The target was ClpS, the bacterial adaptor protein of the ATP-dependent Clp protease. Its binding site lay across a loop and the neighbouring helices.

Target sequence: MANDPREREDHEGDLATQKKRKVEKVRRYKVLLHNDNYTTMEFVVLVLVKFFHRTDTEATHIMLSVHHKGSGVAGVYTKDVAETKVTQVQSFARQHGMPLRLSAEPE

Starting nanobody (VHH) sequence: EVQLVESGGGLVQPGRSLTLSCAASGFTISGRLVGWYRQAPGKQRELVAAIFGTITEYADSVKGRFTISRDNAKNSIYLQMNSLRPEDTALYYCAAILLINPDSTYWGQGTQVTVSS

A model of the two together, with the target as the first chain:
């Protein structure tokens, strides 16, 4: 197999194809905001704009989903980015006296 | 002292219009989800219309007939009710919500709307 010139060319082409497929299959994670008894609606809108780069309109719709349904999707990212967002936003919330909880969940 | 005071209810014939008003005192309506709920006898209280910033929500049964608005300078919320139907008969409450938890709702005492021939 390795001594066949055509199989060597196929292996080189297969490797490039496999690299492209692996990149395309990177696991995506949803970052969720969760309802609680003390976080204000304005604060939820602020974090969605500041950390998730939502427009005011998008952030308001997501905040209303948290209010009505108990949770809302702030964004979808790779695992490392999603976990970083959870940590950063929860730290920011605590600095402002808000118990806002986030989680990262596979898409 | 936090207060929400509704006005503008009454008895009207089907097809007519009413405007409800709600004056808030003791807090500002900006930064809150504010709106109107209604409760008919023997039924659960239901959302009619709400507004946060420029984003509005409406019950399906009132879309196209009712319009919520607010005036932050007057600290007031309005509900324009057009093409009224007997099934719109209810006690209408003004509400304001600060927290993402609905348990933080401030309620008015309500104003009666009766739609009858």
């Amino acid at each position: 197999m390795a001594n066949d010139p055509r199989e060597r060319e196929d292996h080189e082409g297969d490797l490039a194809t496999q690299k492209k497929r692996k990149v395309e299959k990177v696991r995506r994670y949803k970052v969720l905001l969760h309802n609680d008894n003390y976080t204000t609606m304005e604060f939820v809108v602020l974090v969605l704009v500041k950390f998730f780069h939502r427009t005011d309109t998008e952030a308001t719709h997501i905040m209303l989903s948290v209010h009505h349904k108990g949770s809302g999707v702030a964004g979808v990212y790779t695992k490392d980015v999603a976990e970083t967002k959870v940590t950063q936003v929860q730290s920011f919330a605590r600095q402002h006296g808000m118990p806002l909880r986030l989680s990262a969940e596979p898409e | 002292e936090v207060q929400l005071v509704e006005s503008g209810g009454g008895l009207v014939q089907p097809g007519r219009s009413l405007t409800l008003s709600c004056a808030a005192s003791g807090f500002t309506i900006s930064g809150r989800l504010v709106g109107w709920y209604r409760q008919a006898p023997g039924k659960q209280r239901e959302l009619v219309a709400a507004i946060f910033g420029t984003i509005t929500e409406y019950a399906d049964s009132v879309k196209g007939r009712f319009t919520i608005s607010r005036d932050n300078a007057k600290n007031s919320i309005y509900l324009q009710m057009n093409s009224l139907r007997p099934e719109d008969t209810a006690l209408y409450y003004c509400a304001a919500i600060l927290l993402i938890n609905p348990d933080s709702t401030y309620w008015g005492q309500g104003t009666q709307v009766t739609v009858s021939s």

Numbering is sequential along each chain and follows no antibody scheme. The site included the target's H34, the largely polar loop N35 to T40, and L100. Helices supplied the nonpolar M41, V44, V45, M63, L64 and V66, along with E42, T57, T60, H61, H67 and H68. None of these binders was made or assayed; all structures and outcomes were computed. Each candidate was compared with the reference, the best design so far, which at first was the starting nanobody.

The first candidate carried L33Q in CDR1, where the leucine had rested against the target's M41 and L64. The predicted classification was strongly affinity-reducing. Glutamine kept M41 but lost L64, and the binder's E57 stopped packing against the target's L64 and H68. A polar amide probably suited this greasy patch poorly.

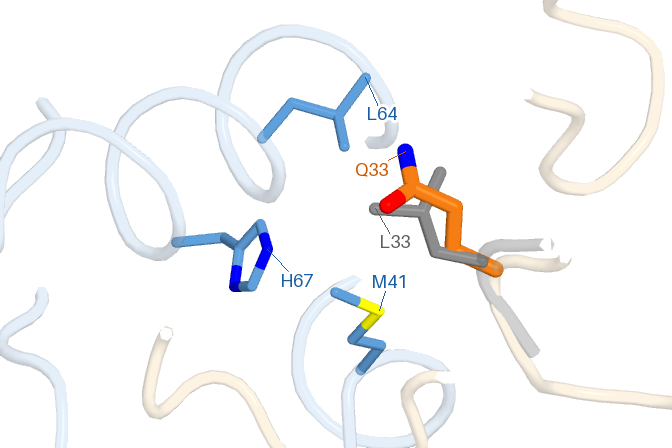
L33Q near the target's M41, L64 and H67, with the old side chain gray, the new one orange and target residues blue. The close-ups each come from a single predicted structure, whose polar contacts are dashed; the description keeps to bonds found in a majority of the models.

In G31H+E57M, the CDR1 glycine had only grazed the target's E42, while the CDR2 glutamate had lain against L64 and H68 and hydrogen-bonded to the latter. The model suggested that the pair left affinity lower than before. Histidine still only grazed E42, and methionine lay against the target's T60, H61 and L64. The binder's L33 and F52 both lost the target's M41, a plausible cost that could not be assigned to either edit.

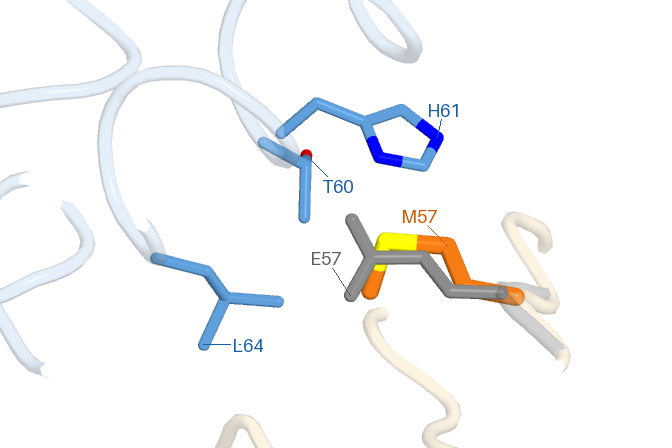
E57M with the target's T60, H61 and L64, the old binder laid onto the new pose.

E57L+L98V replaced the same glutamate and a CDR3 leucine that had touched the target's T40 and bonded backbone to backbone with M41. In the prediction, this variant looked neither better nor worse than the reference. Valine kept the backbone bond but lost T40, and the new leucine turned to the target's T60 and H61. The binder's Y37 took up a hydrogen bond and packing with the target's H68, perhaps compensating for the glutamate.

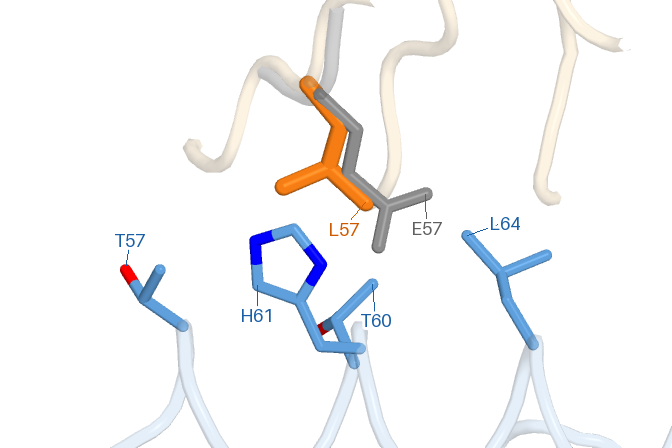
E57L with the target's T57, T60, H61 and L64, the old binder laid onto the new pose.

I55H+I100N changed two isoleucines. I55, in CDR2, had touched the target's T57 and T60. I100, in CDR3, had nestled among the target's N35, T39, M41, V44 and V66, its backbone bonded to N35, T39 and H67. The computed binding outlook was strongly negative. No reliable pose emerged, so new contacts could not be read. An amide in the largely nonpolar pocket was a plausible cause, though the histidine may have contributed.

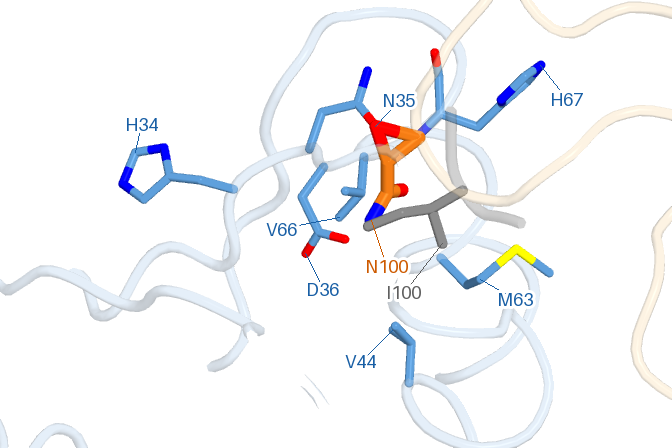
I100N among the target's N35, V44, M63, V66 and H67.

G31N+N101Q altered the glycine beside the target's E42 and a CDR3 asparagine that had hydrogen-bonded to the target's N37 and, through its backbone, to N35. Introducing the pair was predicted to lower binding. The binder's N31 gained a hydrogen bond to E42, and Q101 kept N37 but not N35. The binder's I100 also lost its bond to N35, and F52 lost E42. Weaker anchoring to the target loop may have outweighed the new bond.

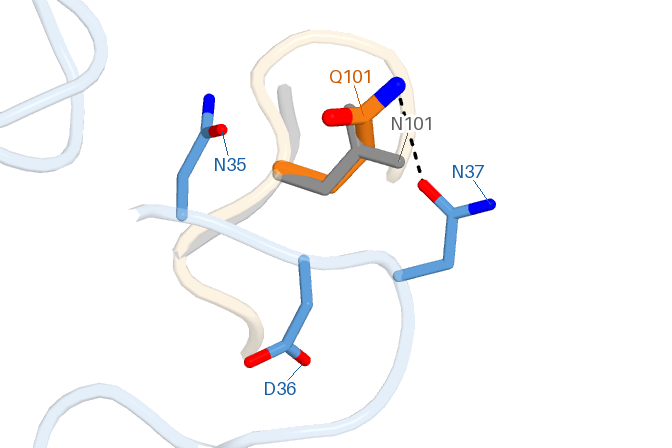
N101Q beside the target's N35, D36 and N37.

G31Y changed only the glycine that had skimmed the target's E42. It was classed computationally as strongly affinity-reducing. Tyrosine settled against E42, while the binder's E57 lost its packing with the target's H68. These small shifts did not explain so large a drop. Possibly CDR1 depended on glycine's backbone freedom.

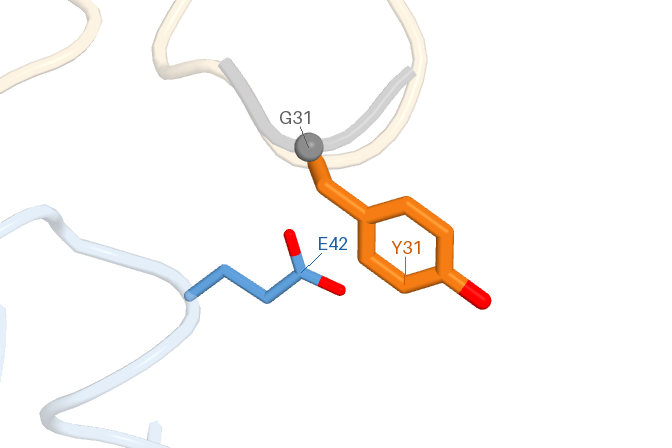
G31Y beside the target's E42.

I55V+D103S shortened the isoleucine lying on the target's T57 and T60 and replaced a CDR3 aspartate that had no lasting target contact. The model put affinity higher than before, and both edits entered the reference. Valine kept T57 and T60 and added H61, while serine brushed the target's N37. The binder's I100 gained the target's D36, M63 and H67 but gave up M41, V44 and its bond to N35. A better fit on the helix or removal of a negative charge near the target loop could have helped; the edits were not separated.

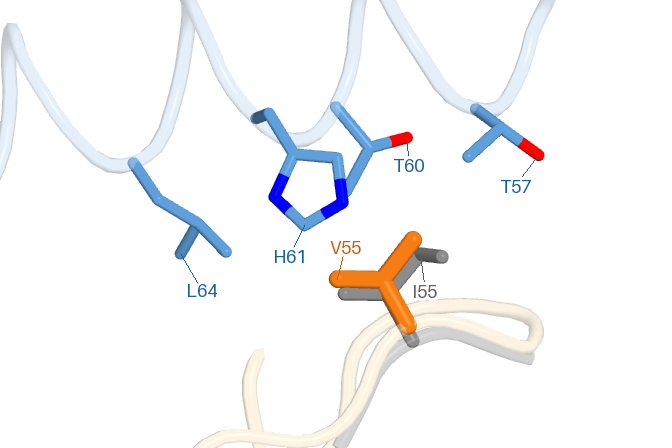
I55V with the target's T57, T60, H61 and L64.

F52G+N101G removed the CDR2 ring that had spanned the target's M41, E42, V45, T60 and M63, along with the asparagine bonded to N35 and N37. The modelled variant looked like a far worse binder than the reference. G52 made no sustained contact, G101 formed a backbone bond with the target's D36, and the binder's E57 let go of L64 and H68. The missing aromatic surface seemed the likelier cause, although this pair alone could not establish that.

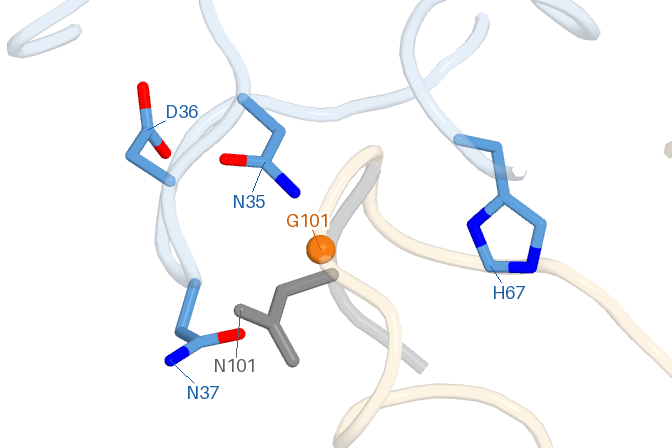
N101G near the target's N35, D36, N37 and H67.

L33W+V55T enlarged the leucine on the target's M41 and L64 and put a hydroxyl where valine had met T57, T60 and H61. The predicted outlook for binding was very poor. The binder could not be placed with confidence. Tryptophan may have been too bulky, or threonine too polar, but there were no dependable contacts to distinguish these ideas.

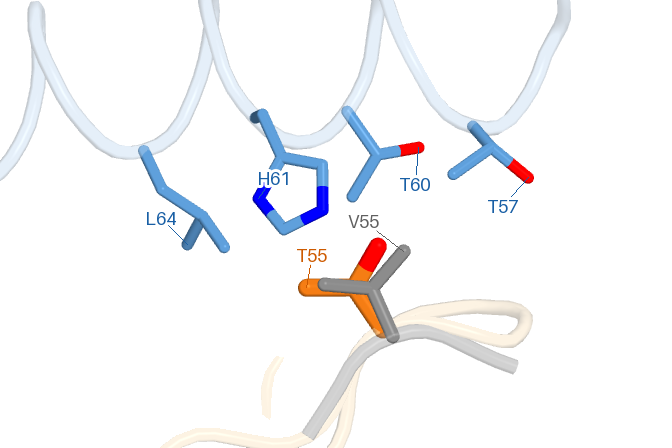
V55T with the target's T57, T60, H61 and L64, the variant laid onto the earlier design's pose.

L99R+N101G changed the CDR3 leucine that had touched the target's Y38 and T40, and the asparagine bonded to N35 and N37. Introducing both was expected to raise binding, and they were carried forward. Arginine ran along the target's N37, Y38, T39 and T40 and hydrogen-bonded to the Y38 backbone. Glycine again bonded backbone to backbone with D36. The binder's I100 regained the target's M41 and V44 but stopped packing against M63 and H67, and P102 also left H67. A long hydrogen-bond donor and a flexible backbone probably fitted the polar loop better, though neither could be credited alone.

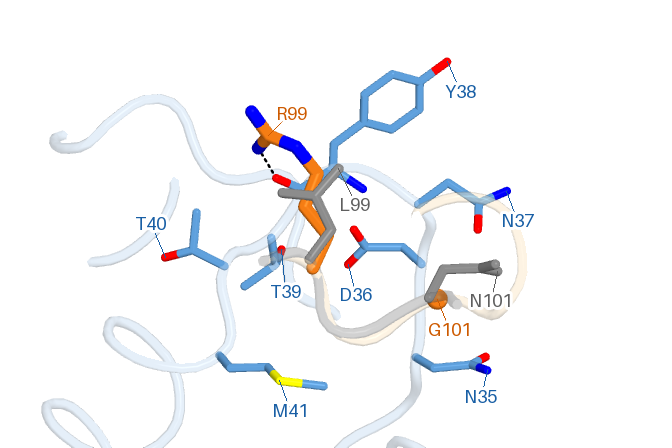
L99R+N101G along the target's N35 to M41.

P102I replaced a CDR3 proline that by then only brushed the target's N35 and N37. Its predicted classification was affinity-enhancing, and it joined the reference. Isoleucine itself made only glancing contact with the target's N37 and H67, but its neighbours shifted. I100 regained the target's M63, G101 added a backbone bond to N35, and S103 traded a backbone bond to N37 for packing. Farther away, the binder's F52 lost V45. Releasing proline's constraint probably let CDR3 settle more closely.

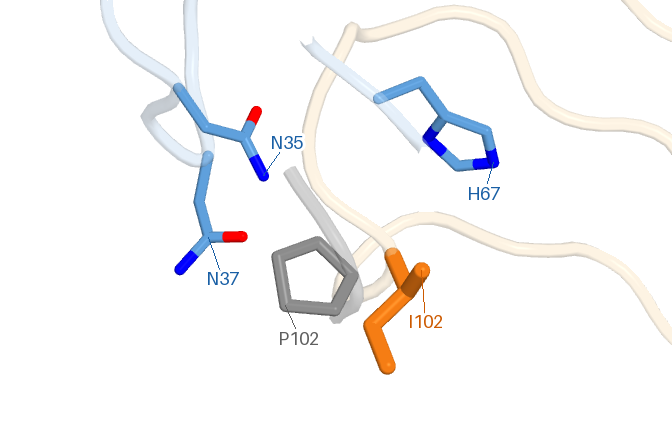
P102I near the target's N35, N37 and H67.

F52L+G101A edited the ring covering the target's M41, E42, T60 and M63, and the glycine whose backbone held N35 and D36. The model suggested that affinity ended far lower than before. Leucine reached only T60. Alanine kept D36 and touched N37 but lost the N35 bond. A new salt bridge from the binder's R32 to the target's E42 apparently could not offset the losses in both loops.

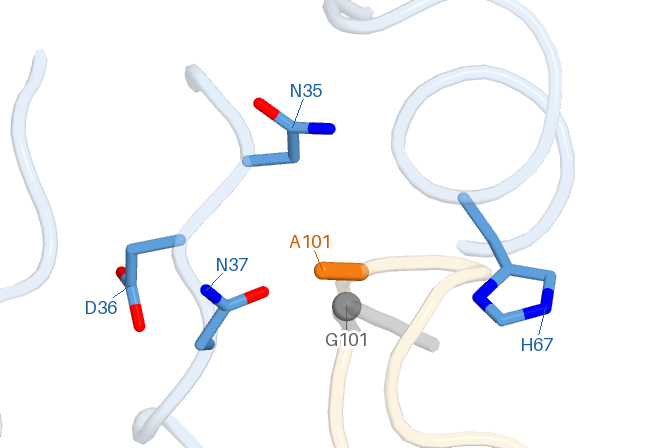
G101A, from F52L+G101A, with the target's N35, D36, N37 and H67.

G101A then came alone, at the same glycine bonded to the target's N35 and D36. The computed variant looked like a worse binder than the reference. Alanine again touched N37 and lost the N35 bond, while the binder's R99 lost the target's T39 and S103 stopped packing against N37. Even a methyl group seemed to disturb this turn. The drop was smaller than with F52L+G101A, implying that F52L had done harm of its own.

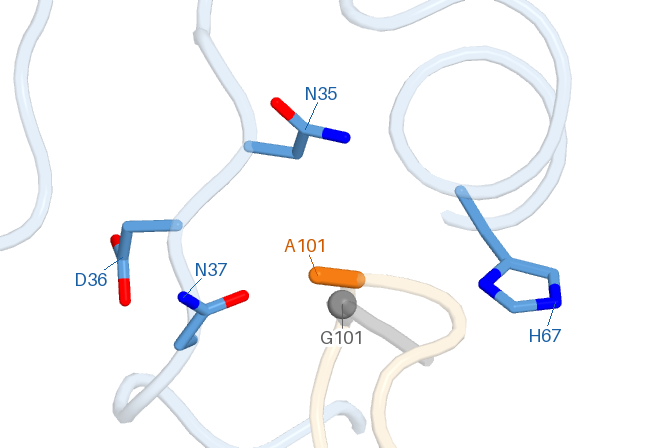
G101A alone, with the target's N35, D36, N37 and H67.

F52G, also alone, removed the ring from the target's M41, E42, T60 and M63. The modelled binding outlook was sharply negative. Glycine held nothing steadily, the binder's E57 lost the target's H68, and the binder's I97 lost M41. New contacts from the binder's R32, L33 and Y37 did not compensate. The ring probably both covered the nonpolar patch and positioned the surrounding interface.

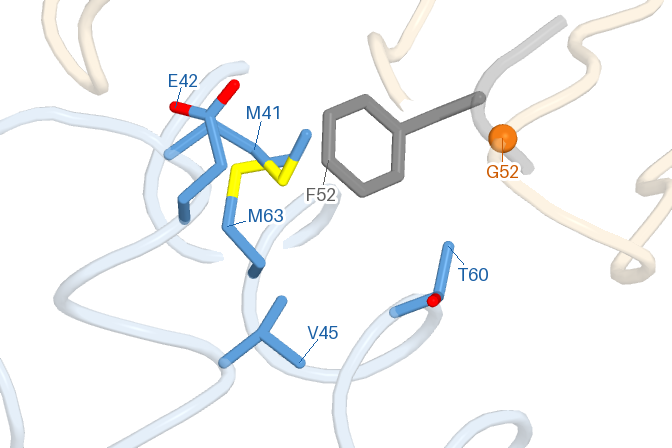
F52G with the target's M41, E42, V45, T60 and M63.

R99W replaced the arginine that had lain along the target's N37 to T40 and bonded to the Y38 backbone. Introducing it was predicted to lower binding greatly. Tryptophan touched the same residues but lacked that hydrogen bond, and the binder's G101 lost its bond to the target's N35. Covering this loop seemed insufficient without the polar interactions.

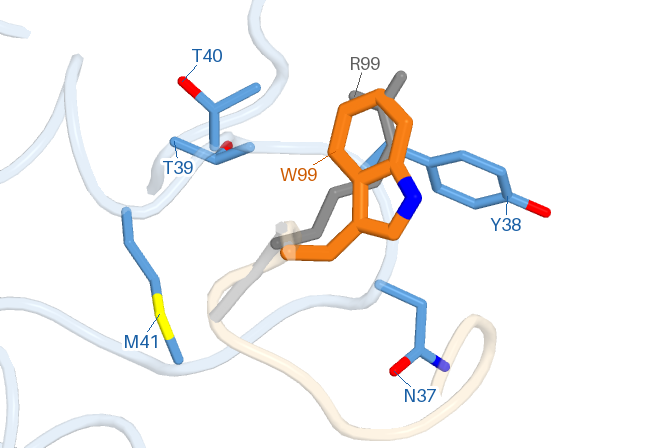
R99W along the target's N37, Y38, T39, T40 and M41.

G31A+G101R gave side chains to two glycines, one at the fringe of the target's E42 and the other bonded to N35 and D36. The prediction classed the pair as strongly affinity-reducing. Alanine still scarcely reached E42. Arginine kept the N35 bond and added one to N37 but lost D36. The binder's R99 lost the target's T39, and I100 lost V44 and M63. Bulk at position 101 may have unseated CDR3, though G31A could have shared the cost.

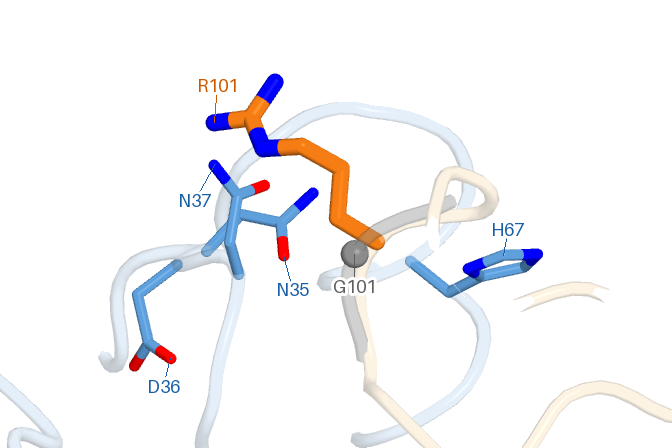
G101R near the target's N35, D36, N37 and H67.

F52Y+G101L added a hydroxyl to the ring on the target's M41, E42, T60 and M63, and a branched side chain to the glycine at N35 and D36. The model left affinity far below that of the reference. It found no trustworthy binding arrangement. Crowding at position 101 would agree with the alanine and arginine results, so the effect of tyrosine itself remained unknown.

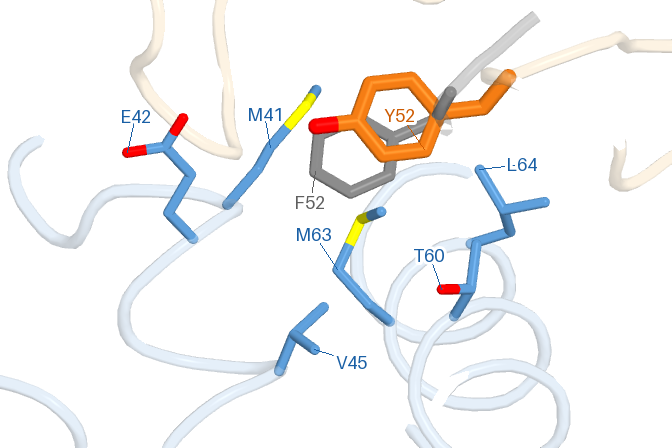
F52Y among the target's M41, E42, V45, T60, M63 and L64.

L33S+F52R put polar residues where leucine had met the target's M41 and L64 and phenylalanine had met M41, E42, T60 and M63. As modelled, the variant looked like a much weaker binder than the reference. Serine made only faint contacts. Arginine touched the target's V45, hydrogen-bonded to T60 and formed a salt bridge with D56, but left both methionines. The binder's E57 also lost the target's H68. The new polar bonds apparently did not replace the nonpolar packing.

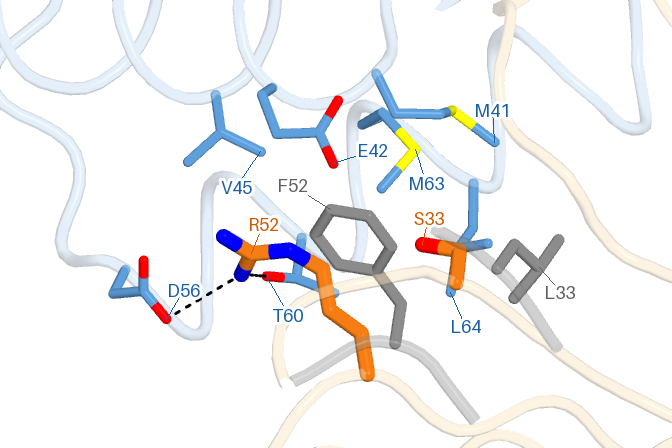
L33S+F52R with the target's M41, V45, D56, T60, M63 and L64.

I100H replaced the isoleucine surrounded by the target's N35, D36, T39, M41, V44, M63 and V66, with backbone bonds to T39 and H67. Its predicted binding outlook was strongly unfavorable. No dependable complex was obtained. A flat, polar ring probably fitted poorly where a branched aliphatic side chain had sat, consistent with the earlier candidate containing I100N.

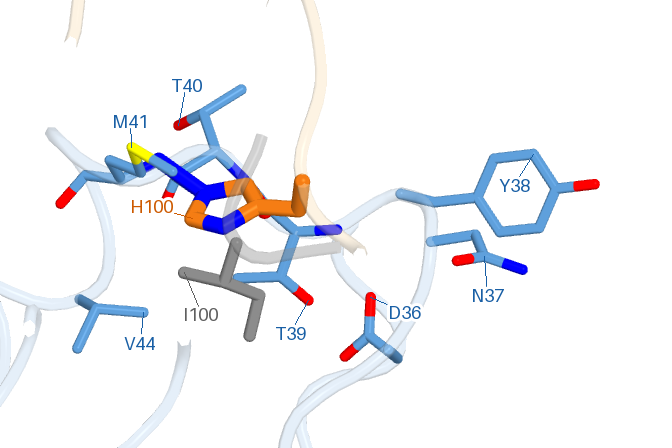
I100H with the target's D36 to M41 and V44.

The best design overall carried I55V+L99R+N101G+P102I+D103S. It was predicted to bind far better than the starting nanobody, and its interface was modelled with confidence.

Final sequence: EVQLVESGGGLVQPGRSLTLSCAASGFTISGRLVGWYRQAPGKQRELVAAIFGTVTEYADSVKGRFTISRDNAKNSIYLQMNSLRPEDTALYYCAAILRIGISSTYWGQGTQVTVSS

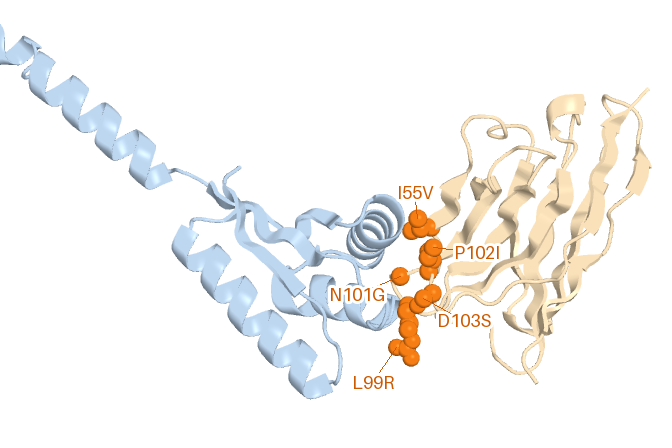
The whole final complex, with the target pale blue, the binder pale orange and side chains that differ from the start as orange spheres.

The predictions favored a binder that met the target's helices with nonpolar side chains and its loop with hydrogen bonds. On the helices, that meant the binder's aromatic F52 over M41 and M63, a medium aliphatic L33 against M41 and L64, and a compact V55 by T57, T60 and H61. The binder's E57 bonded to the target's H68, but it and L98 appeared more forgiving, since E57L+L98V was predicted to be neutral.

In CDR3, the predictions favored an aliphatic I100 in the pocket lined by the target's M41, V44, M63 and V66. It was flanked by R99, bonding to the backbone of the target's Y38, and G101, presenting its own backbone to the target's N35 and D36. Isoleucine was preferred to proline at binder position 102, and a small polar S103 met the target's N37.

The predictions argued against polar residues at binder positions 33 and 100, loss of the ring at 52, tryptophan at 99, and side chains in place of the glycines at 31 and 101, although several of these lessons rested on paired edits. New hydrogen bonds or salt bridges at the rim did not rescue candidates that gave up the central nonpolar packing.